A methionine in a helix near the C-terminus of the UPF0237 protein RUM_06200 marks this site: both chains of the starting antibody Fv close around it.

Target: MRAVVTVIGKDNVGILHQVSGICAEYRANVIEVTQSVLQDLFAMIMLVDISAMTTDFAVLSDRMNQLGEELGLSIHTMHEDIFNSMHRI

Starting binder: VH: EVQLQQSGPELVKPGASVKMSCKASGYSFIVSNMHWVKQKPGQGLEWIGFISLFFDSIKYNEKFKGKATLTSDKSSSTAYMELSSLTSKDSAVYYCARTDIERPRMDYWGQGTTLTVSS VL: DVLMTQTPLSLPVSLGDQASISCRSSQSLLISGEVNILEWYLQKPGQSPKLLIYKASNRASGVPDRFSGSGSGTDFTLKISRVEAEDLGVYYCFQHYSSPLTFGGGTKLEIK

Predicted structure:
């Protein structure tokens, strides 16, 4: 089972480190990172294997949203299949 | 205030091509997909395809391969659809609709572009 | 292709009535046993479609709570608890579980 973490907002130092740090805390394995920067806009899509995660999906999702609020970024977590249904079909 | 402003109505002859536009504002265009949807007069909705601005990729409904060509211009936040070899069957209203990478649902739609193909 | 079948095709109601619209898909839209990749749209006369419901039961921003979506797998229902004049138009269900993305044929909600 895999999840997608999306990060959008003004570019800051250490965004990737902090997002991946939450993944490591829950033993969620980062599989792929795609990011793009246009002027001041930062966008990152992180594919994460959550099959061996130490908590449930809702806990990961809430923690990522909380990080977004702390950093002034929009951070969302969804199941890979939901993401793919409109982006990679 | 997300807005999708589509180009004006088109009246064209059979055999011609037409290129219509969908200008986006009020959100980050490059982290979105732009979908195109056809509606013939008095009929339902038919999905044509989308262009992903983040992944630089395009997906077509097989029925529209060879008919529709999707492109974009990121610097102007504008998506385009070109319809080729037009016939009366192509007469319809065409909508653009966006999704973004956070919300995979078509939450904002353009006003539609009416295409009339007549001899 | 996933076929989306809506019933009824036309639904005449009086203001204040409850309305119920059915959508049936030719295959399950359920992902991971939890999430249905099913949306409901309303197209009012002369307007573009507008998102009402996503994931079968979640109301989009600004959508009144008199709208509710339910169902799972292949059978889905949109209910309007108290129909108002602004609710009139054509309702479409929509799947984005598999390509091509497909809409139902529509249900026209109209006043008796």

The structures and binding effects described here may be plausible, but all are computed rather than measured. Numbering is sequential along each chain. Binder residues are labelled heavy or light; the others, like that methionine, M86, are the target's. Each trial mutates the parent, the best design so far, and only improvements are carried forward.

Q: Heavy F54 rests against T34, S36, A43 and I45, and heavy T99 against M86. Do heavy F54L and T99V make a better or a worse binder?

A: Neither; predicted binding stays comparable. Valine still meets M86, while leucine keeps only I45. The two effects could be small or could cancel.

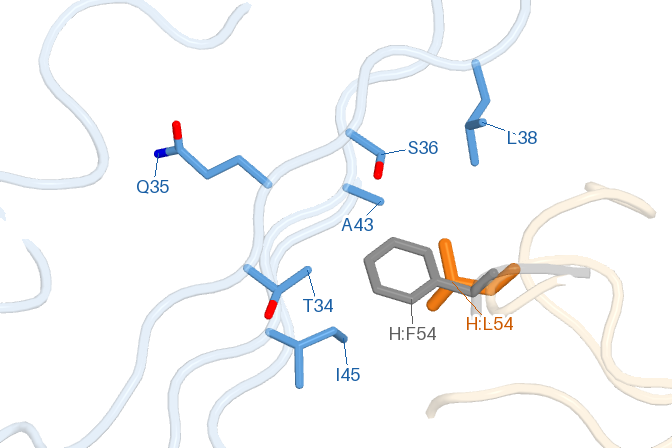
Heavy F54L near T34, S36, A43 and I45, with the old side chain gray, the new one orange and target residues blue. In every panel, a dashed line is a polar contact in that particular model; the discussion ignores those that don't recur across predictions.

Q: Heavy T99 touches M86, while heavy E102 lies against I8 and H76 and hydrogen-bonds to S74 and H76. Does heavy T99V with E102Q help, hurt or do neither?

A: It helps greatly in the prediction, and this becomes the parent. Valine adds H87, and glutamine bonds to both backbone and side chain of T6 and S74. An amide, able to donate and accept hydrogen bonds, may suit these strands better than a carboxylate, though the trial isolates neither mutation.

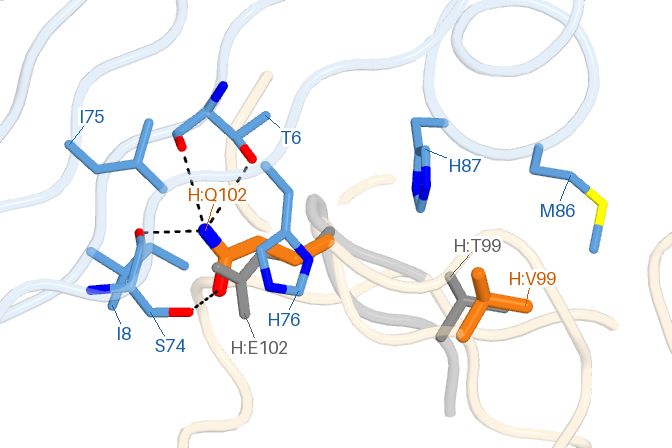
Heavy E102Q and T99V with T6, I8, S74, H76, M86 and H87.

Q: Heavy N33 hydrogen-bonds to M86 and H87; light L101 grazes S85 and M86. True or false: heavy N33R with light L101F weakens binding?

A: True, predicted binding is far weaker. Both new side chains touch M86, and arginine still bonds to H87, but the bonds to the target backbone disappear. The added bulk may crowd the helix.

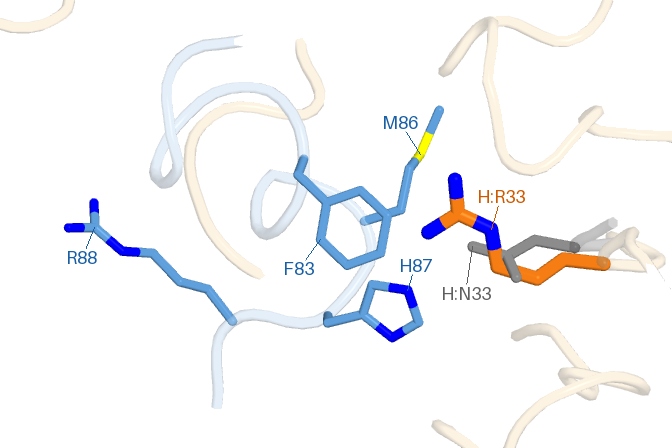
Heavy N33R beside M86, H87 and R88.

Q: Light V35 only brushes H79 and I82. Does light V35I bind more tightly than the parent?

A: No, modelled binding is essentially unchanged. Isoleucine settles against I82, apparently too small a gain to matter.

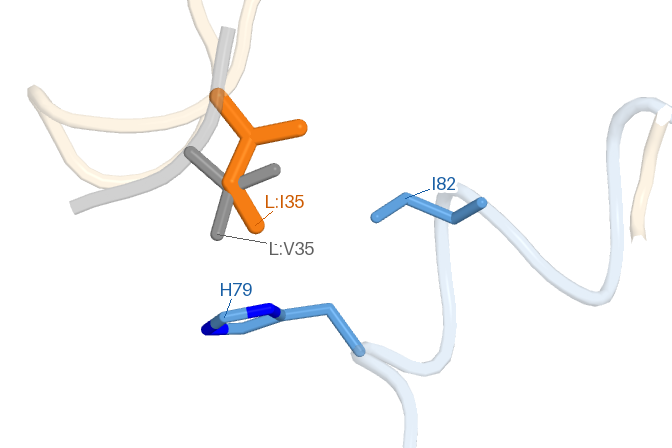
Light V35I beside H79 and I82.

Q: Heavy Q102 hydrogen-bonds to T6 and S74 and touches I8 and H76. Does heavy Q102R make a better or a worse binder?

A: A worse one, by prediction. Arginine keeps I8, H76 and a bond to S74, but loses T6 and the backbone bonds. Its long, charged side chain probably fits this surface less well.

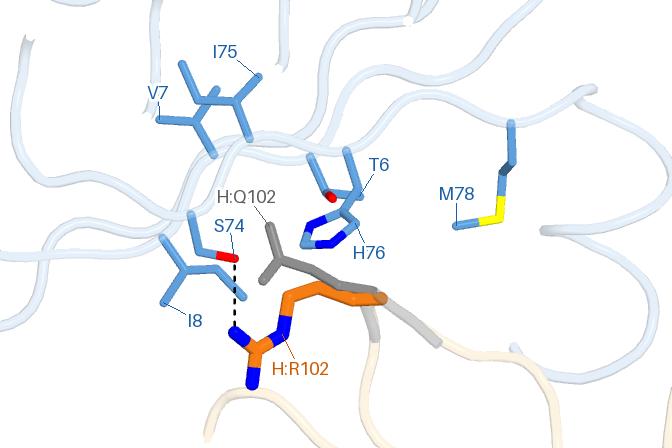
Heavy Q102R among T6, I8, S74 and H76.

Q: Heavy I30 leans on L38. Is heavy I30R helpful, harmful or neutral?

A: Neutral, as computed. Arginine also reaches L38, perhaps using its hydrocarbon stem in place of isoleucine.

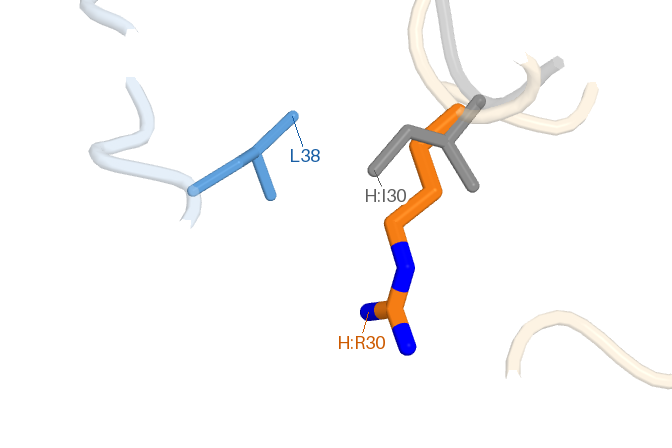
Heavy I30R next to L38.

Q: Heavy S28 skims L41; light H96 touches M86 and bonds to S85 through its own backbone. True or false: heavy S28V with light H96F loosens binding?

A: False; predicted binding is roughly equal. Both positions keep their contacts, as a backbone bond needs no particular side chain. Elsewhere, heavy V99 and I101 lose some packing while heavy F55 gains H87.

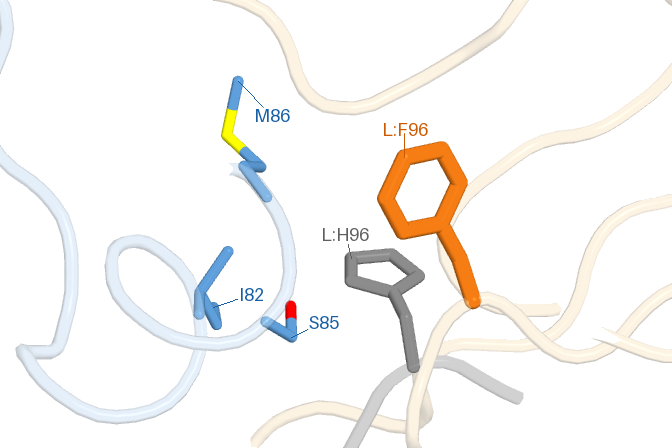
Light H96F with I82, S85 and M86.

Q: Heavy S52 bonds to the backbone of H87, and heavy F55 sits against I45, F83 and R88. Do heavy S52K and F55A tighten binding?

A: No; binding is predicted to be weaker. Lysine keeps the bond, but alanine makes no lasting contact. Losing the ring from a largely hydrophobic patch is a likely cause, although lysine may contribute.

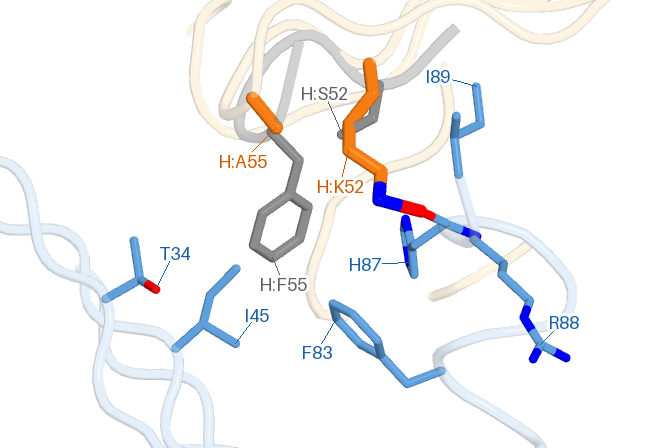
Heavy F55A and S52K near I45, F83, H87 and R88.

Q: Heavy F54 covers T34, S36, A43 and I45; heavy I101 touches I8, I45 and F83, with a backbone bond to H87. Do heavy F54P and I101N give a better or a worse binder?

A: A far worse one, in the prediction. No reliable pose emerges, so new contacts cannot be read. Proline may distort its loop, and polar asparagine may be a poor match for the hydrophobic patch.

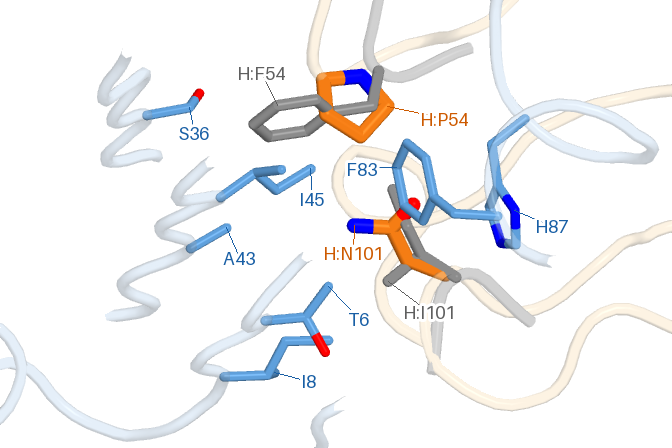
Heavy I101N and F54P with I8, S36, A43, I45 and F83.

Q: Heavy Q102 bonds to T6 and S74, while heavy R105 hardly reaches M86. Does heavy Q102E with R105L help, hurt or do neither?

A: It hurts predicted binding. Leucine stays marginal, and glutamate bonds to S74 and H76 but loses T6 and the target backbone. This fits a preference for the amide, though removing arginine's charge could also matter.

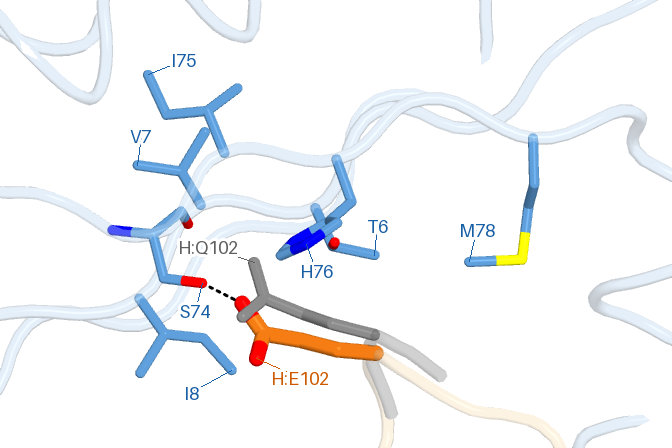
Heavy Q102E facing T6, I8, S74 and H76.

Q: Besides bonding to T6 and S74, heavy Q102 lies against I8 and H76. True or false: heavy Q102L binds less tightly than the parent?

A: True, and the predicted loss is large. Leucine touches T6, I8 and H76 without hydrogen bonding. It may bury polar target groups while offering them no partner.

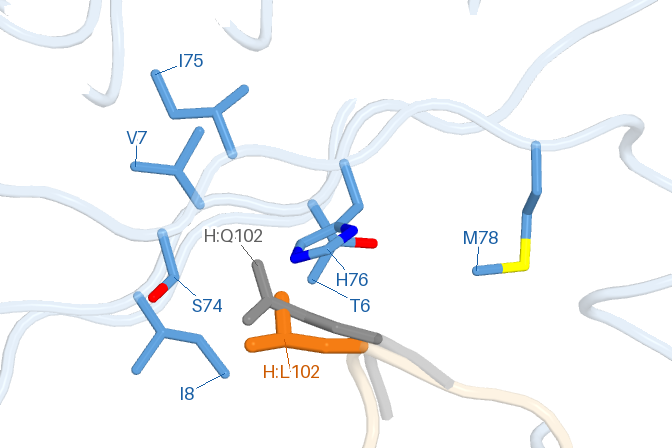
Heavy Q102L against T6, I8, S74 and H76.

Q: Heavy R105 grazes M86, and light I31 contacts H79 and I82. Does heavy R105I with light I31M bind more tightly?

A: No, computed binding is about the same. Methionine trades H79 for D81, and isoleucine remains at the fringe of M86. Both positions seem tolerant.

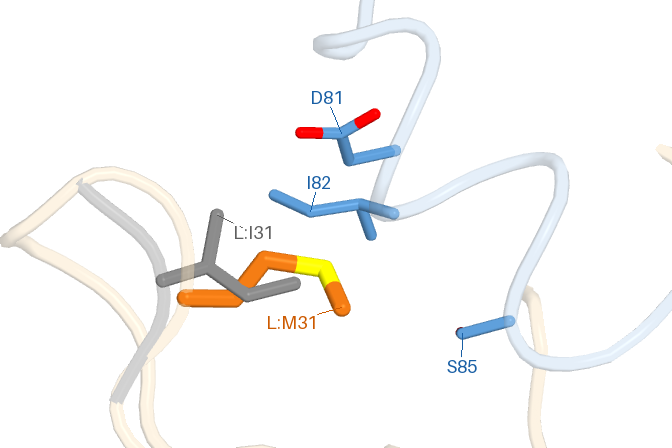
Light I31M near D81, I82 and S85, with the old binder laid onto the new pose.

Q: Heavy N33 bonds to the backbones of M86 and H87 and to the H87 side chain; heavy R103 just brushes H76. Do heavy N33S and R103E make a better or a worse binder?

A: A better one, by prediction, and it becomes the parent. Serine keeps the bonds to the M86 backbone and H87 side chain, glutamate stays peripheral, and heavy I101 loses its bond to H87. These contacts do not explain the gain, and neither mutation can be credited alone.

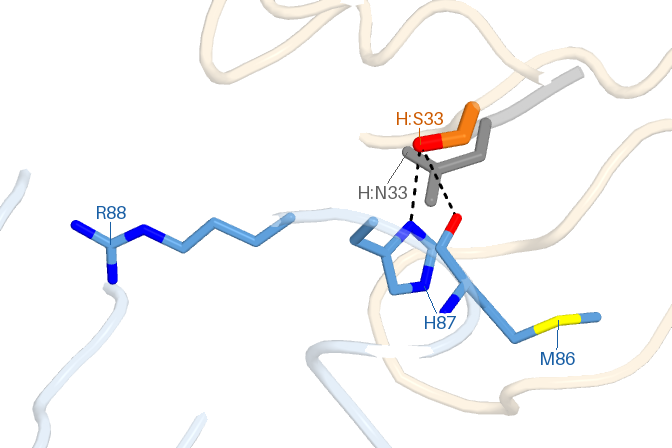
Heavy N33S beside M86, H87 and R88.

Q: Heavy Q102 now bonds to T6, S74 and, through its backbone, H76; light V35 touches I82. Is heavy Q102F with light V35I helpful, harmful or neutral?

A: Very harmful to modelled binding. Isoleucine keeps I82, while phenylalanine covers glutamine's patch without its hydrogen bonds. Light V35I was neutral on the previous parent, so suspicion falls on the bulky ring lying over polar groups.

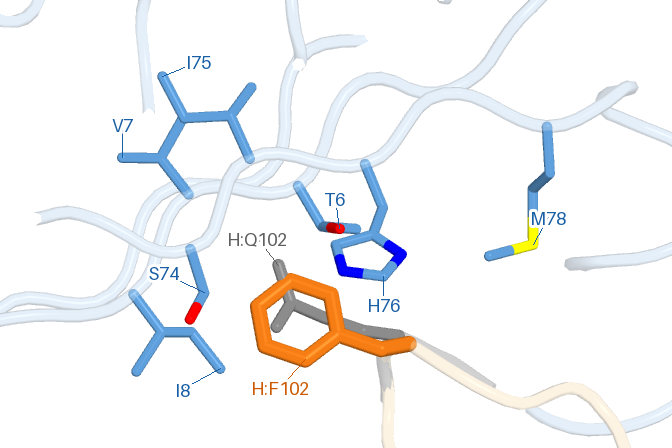
Heavy Q102F among T6, I8, S74 and H76.

Q: Heavy V99 nestles against M86 and H87. True or false: heavy V99I weakens binding?

A: True, predicted binding falls sharply. Isoleucine touches the same residues, heavy S33 and S52 gain packing with H87, and heavy I101 loses I8. The extra methyl group may overfill a snug space, though the contacts hardly explain so large a drop.

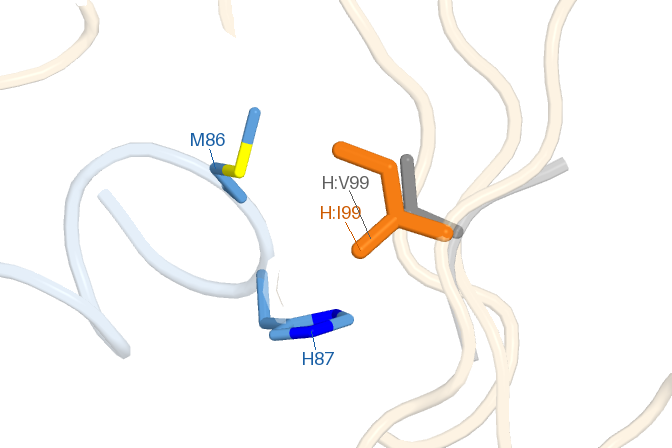
Heavy V99I against M86 and H87.

Q: Heavy Q102 bonds to T6, S74 and H76, and light I37 rests on I82. Do heavy Q102P and light I37V tighten binding?

A: No, predicted binding is essentially unchanged. Valine keeps I82, and proline touches just I8 and H76, so glutamine's bonds are not indispensable. Compact proline may avoid burying polar groups, and new contacts may compensate: heavy V31 with A43, heavy F55 with T34, and heavy I101 with T6.

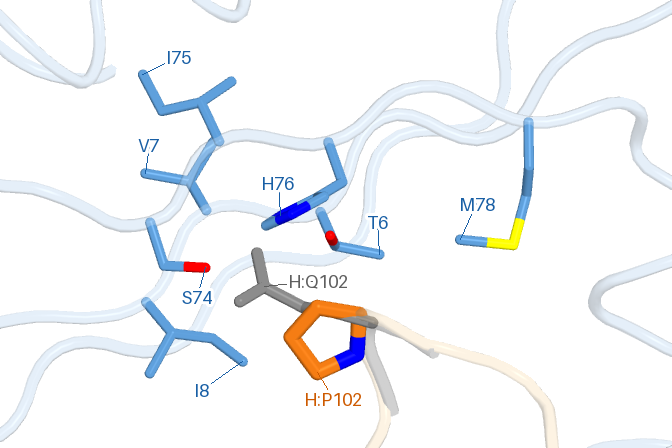
Heavy Q102P near T6, I8, S74 and H76.

Q: Heavy S52 hydrogen-bonds to the backbone of H87. Does heavy S52N give a better or a worse binder?

A: A better one, as computed, and it becomes the parent. Asparagine both bonds to H87 and lies against it, while heavy S57 takes up the backbone bond and heavy F55 gains T34. The longer polar side chain probably helps enclose the histidine.

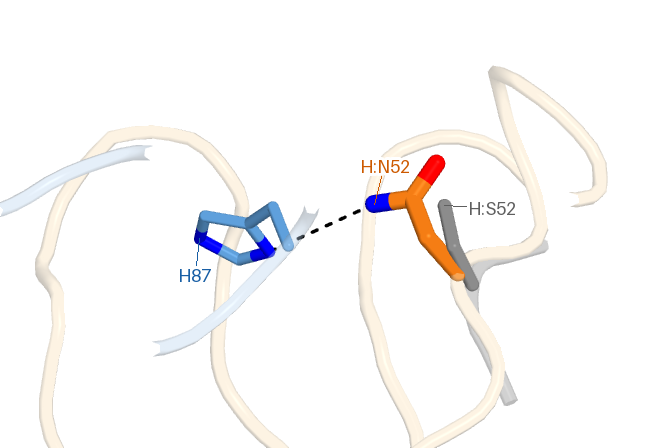
Heavy S52N beside H87.

Q: Light S32 scarcely meets M1 and H79. Does light S32Y help, hurt or do neither?

A: Neither, in the prediction. Tyrosine contacts both and bonds to D81, but light I31 loses H79. Extra contact at this rim seems to bring little.

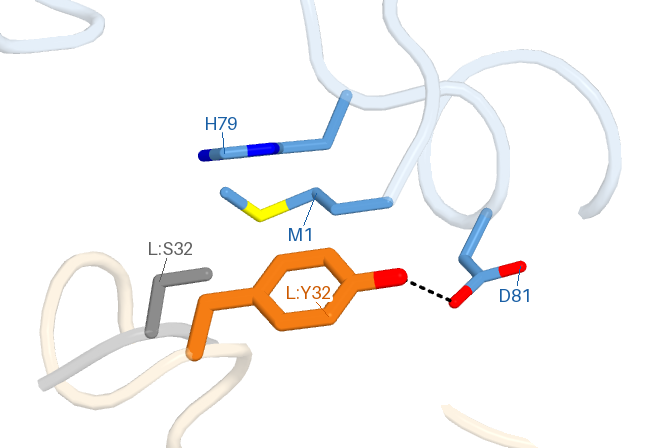
Light S32Y with M1, H79 and D81.

The best design overall carries heavy N33S, S52N, T99V, E102Q and R103E, with the light chain unchanged. It has a confidently modelled interface and is predicted to bind far better than the start.

Final binder: VH: EVQLQQSGPELVKPGASVKMSCKASGYSFIVSSMHWVKQKPGQGLEWIGFINLFFDSIKYNEKFKGKATLTSDKSSSTAYMELSSLTSKDSAVYYCARVDIQEPRMDYWGQGTTLTVSS VL: DVLMTQTPLSLPVSLGDQASISCRSSQSLLISGEVNILEWYLQKPGQSPKLLIYKASNRASGVPDRFSGSGSGTDFTLKISRVEAEDLGVYYCFQHYSSPLTFGGGTKLEIK

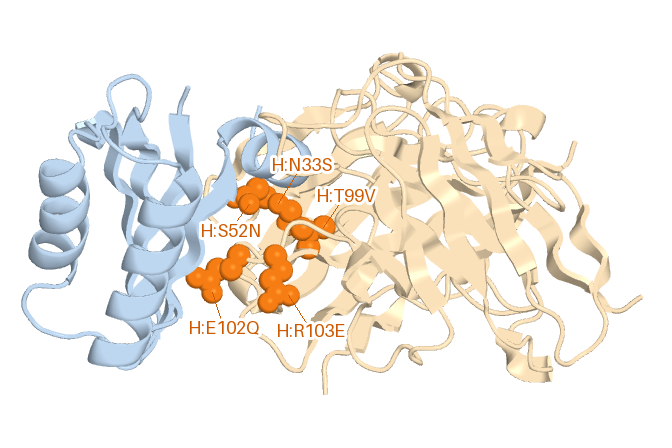
The final complex, with the target pale blue, the binder pale orange and side chains that differ from the start as orange spheres.

The predictions favor a close fit around M86 and H87: modest polar side chains at heavy S33 and N52, valine at heavy 99, and support from heavy H35, heavy F50 and light H96. The patch around I45 and F83 is served by hydrophobic heavy F54, F55 and I101, although leucine at heavy 54 is tolerated alongside heavy T99V. At the strands bearing T6 and S74, they favor the neutral amide of heavy Q102, with proline comparable when paired with light I37V.

They disfavor charged or bulky nonpolar residues at heavy 102, isoleucine at heavy 99, joint enlargement of heavy 33 and light 101, and combinations that strip large hydrophobic side chains from the I45 patch. Mutations at the rim, such as heavy 30 or light 32 and 35, leave expected binding much as it is.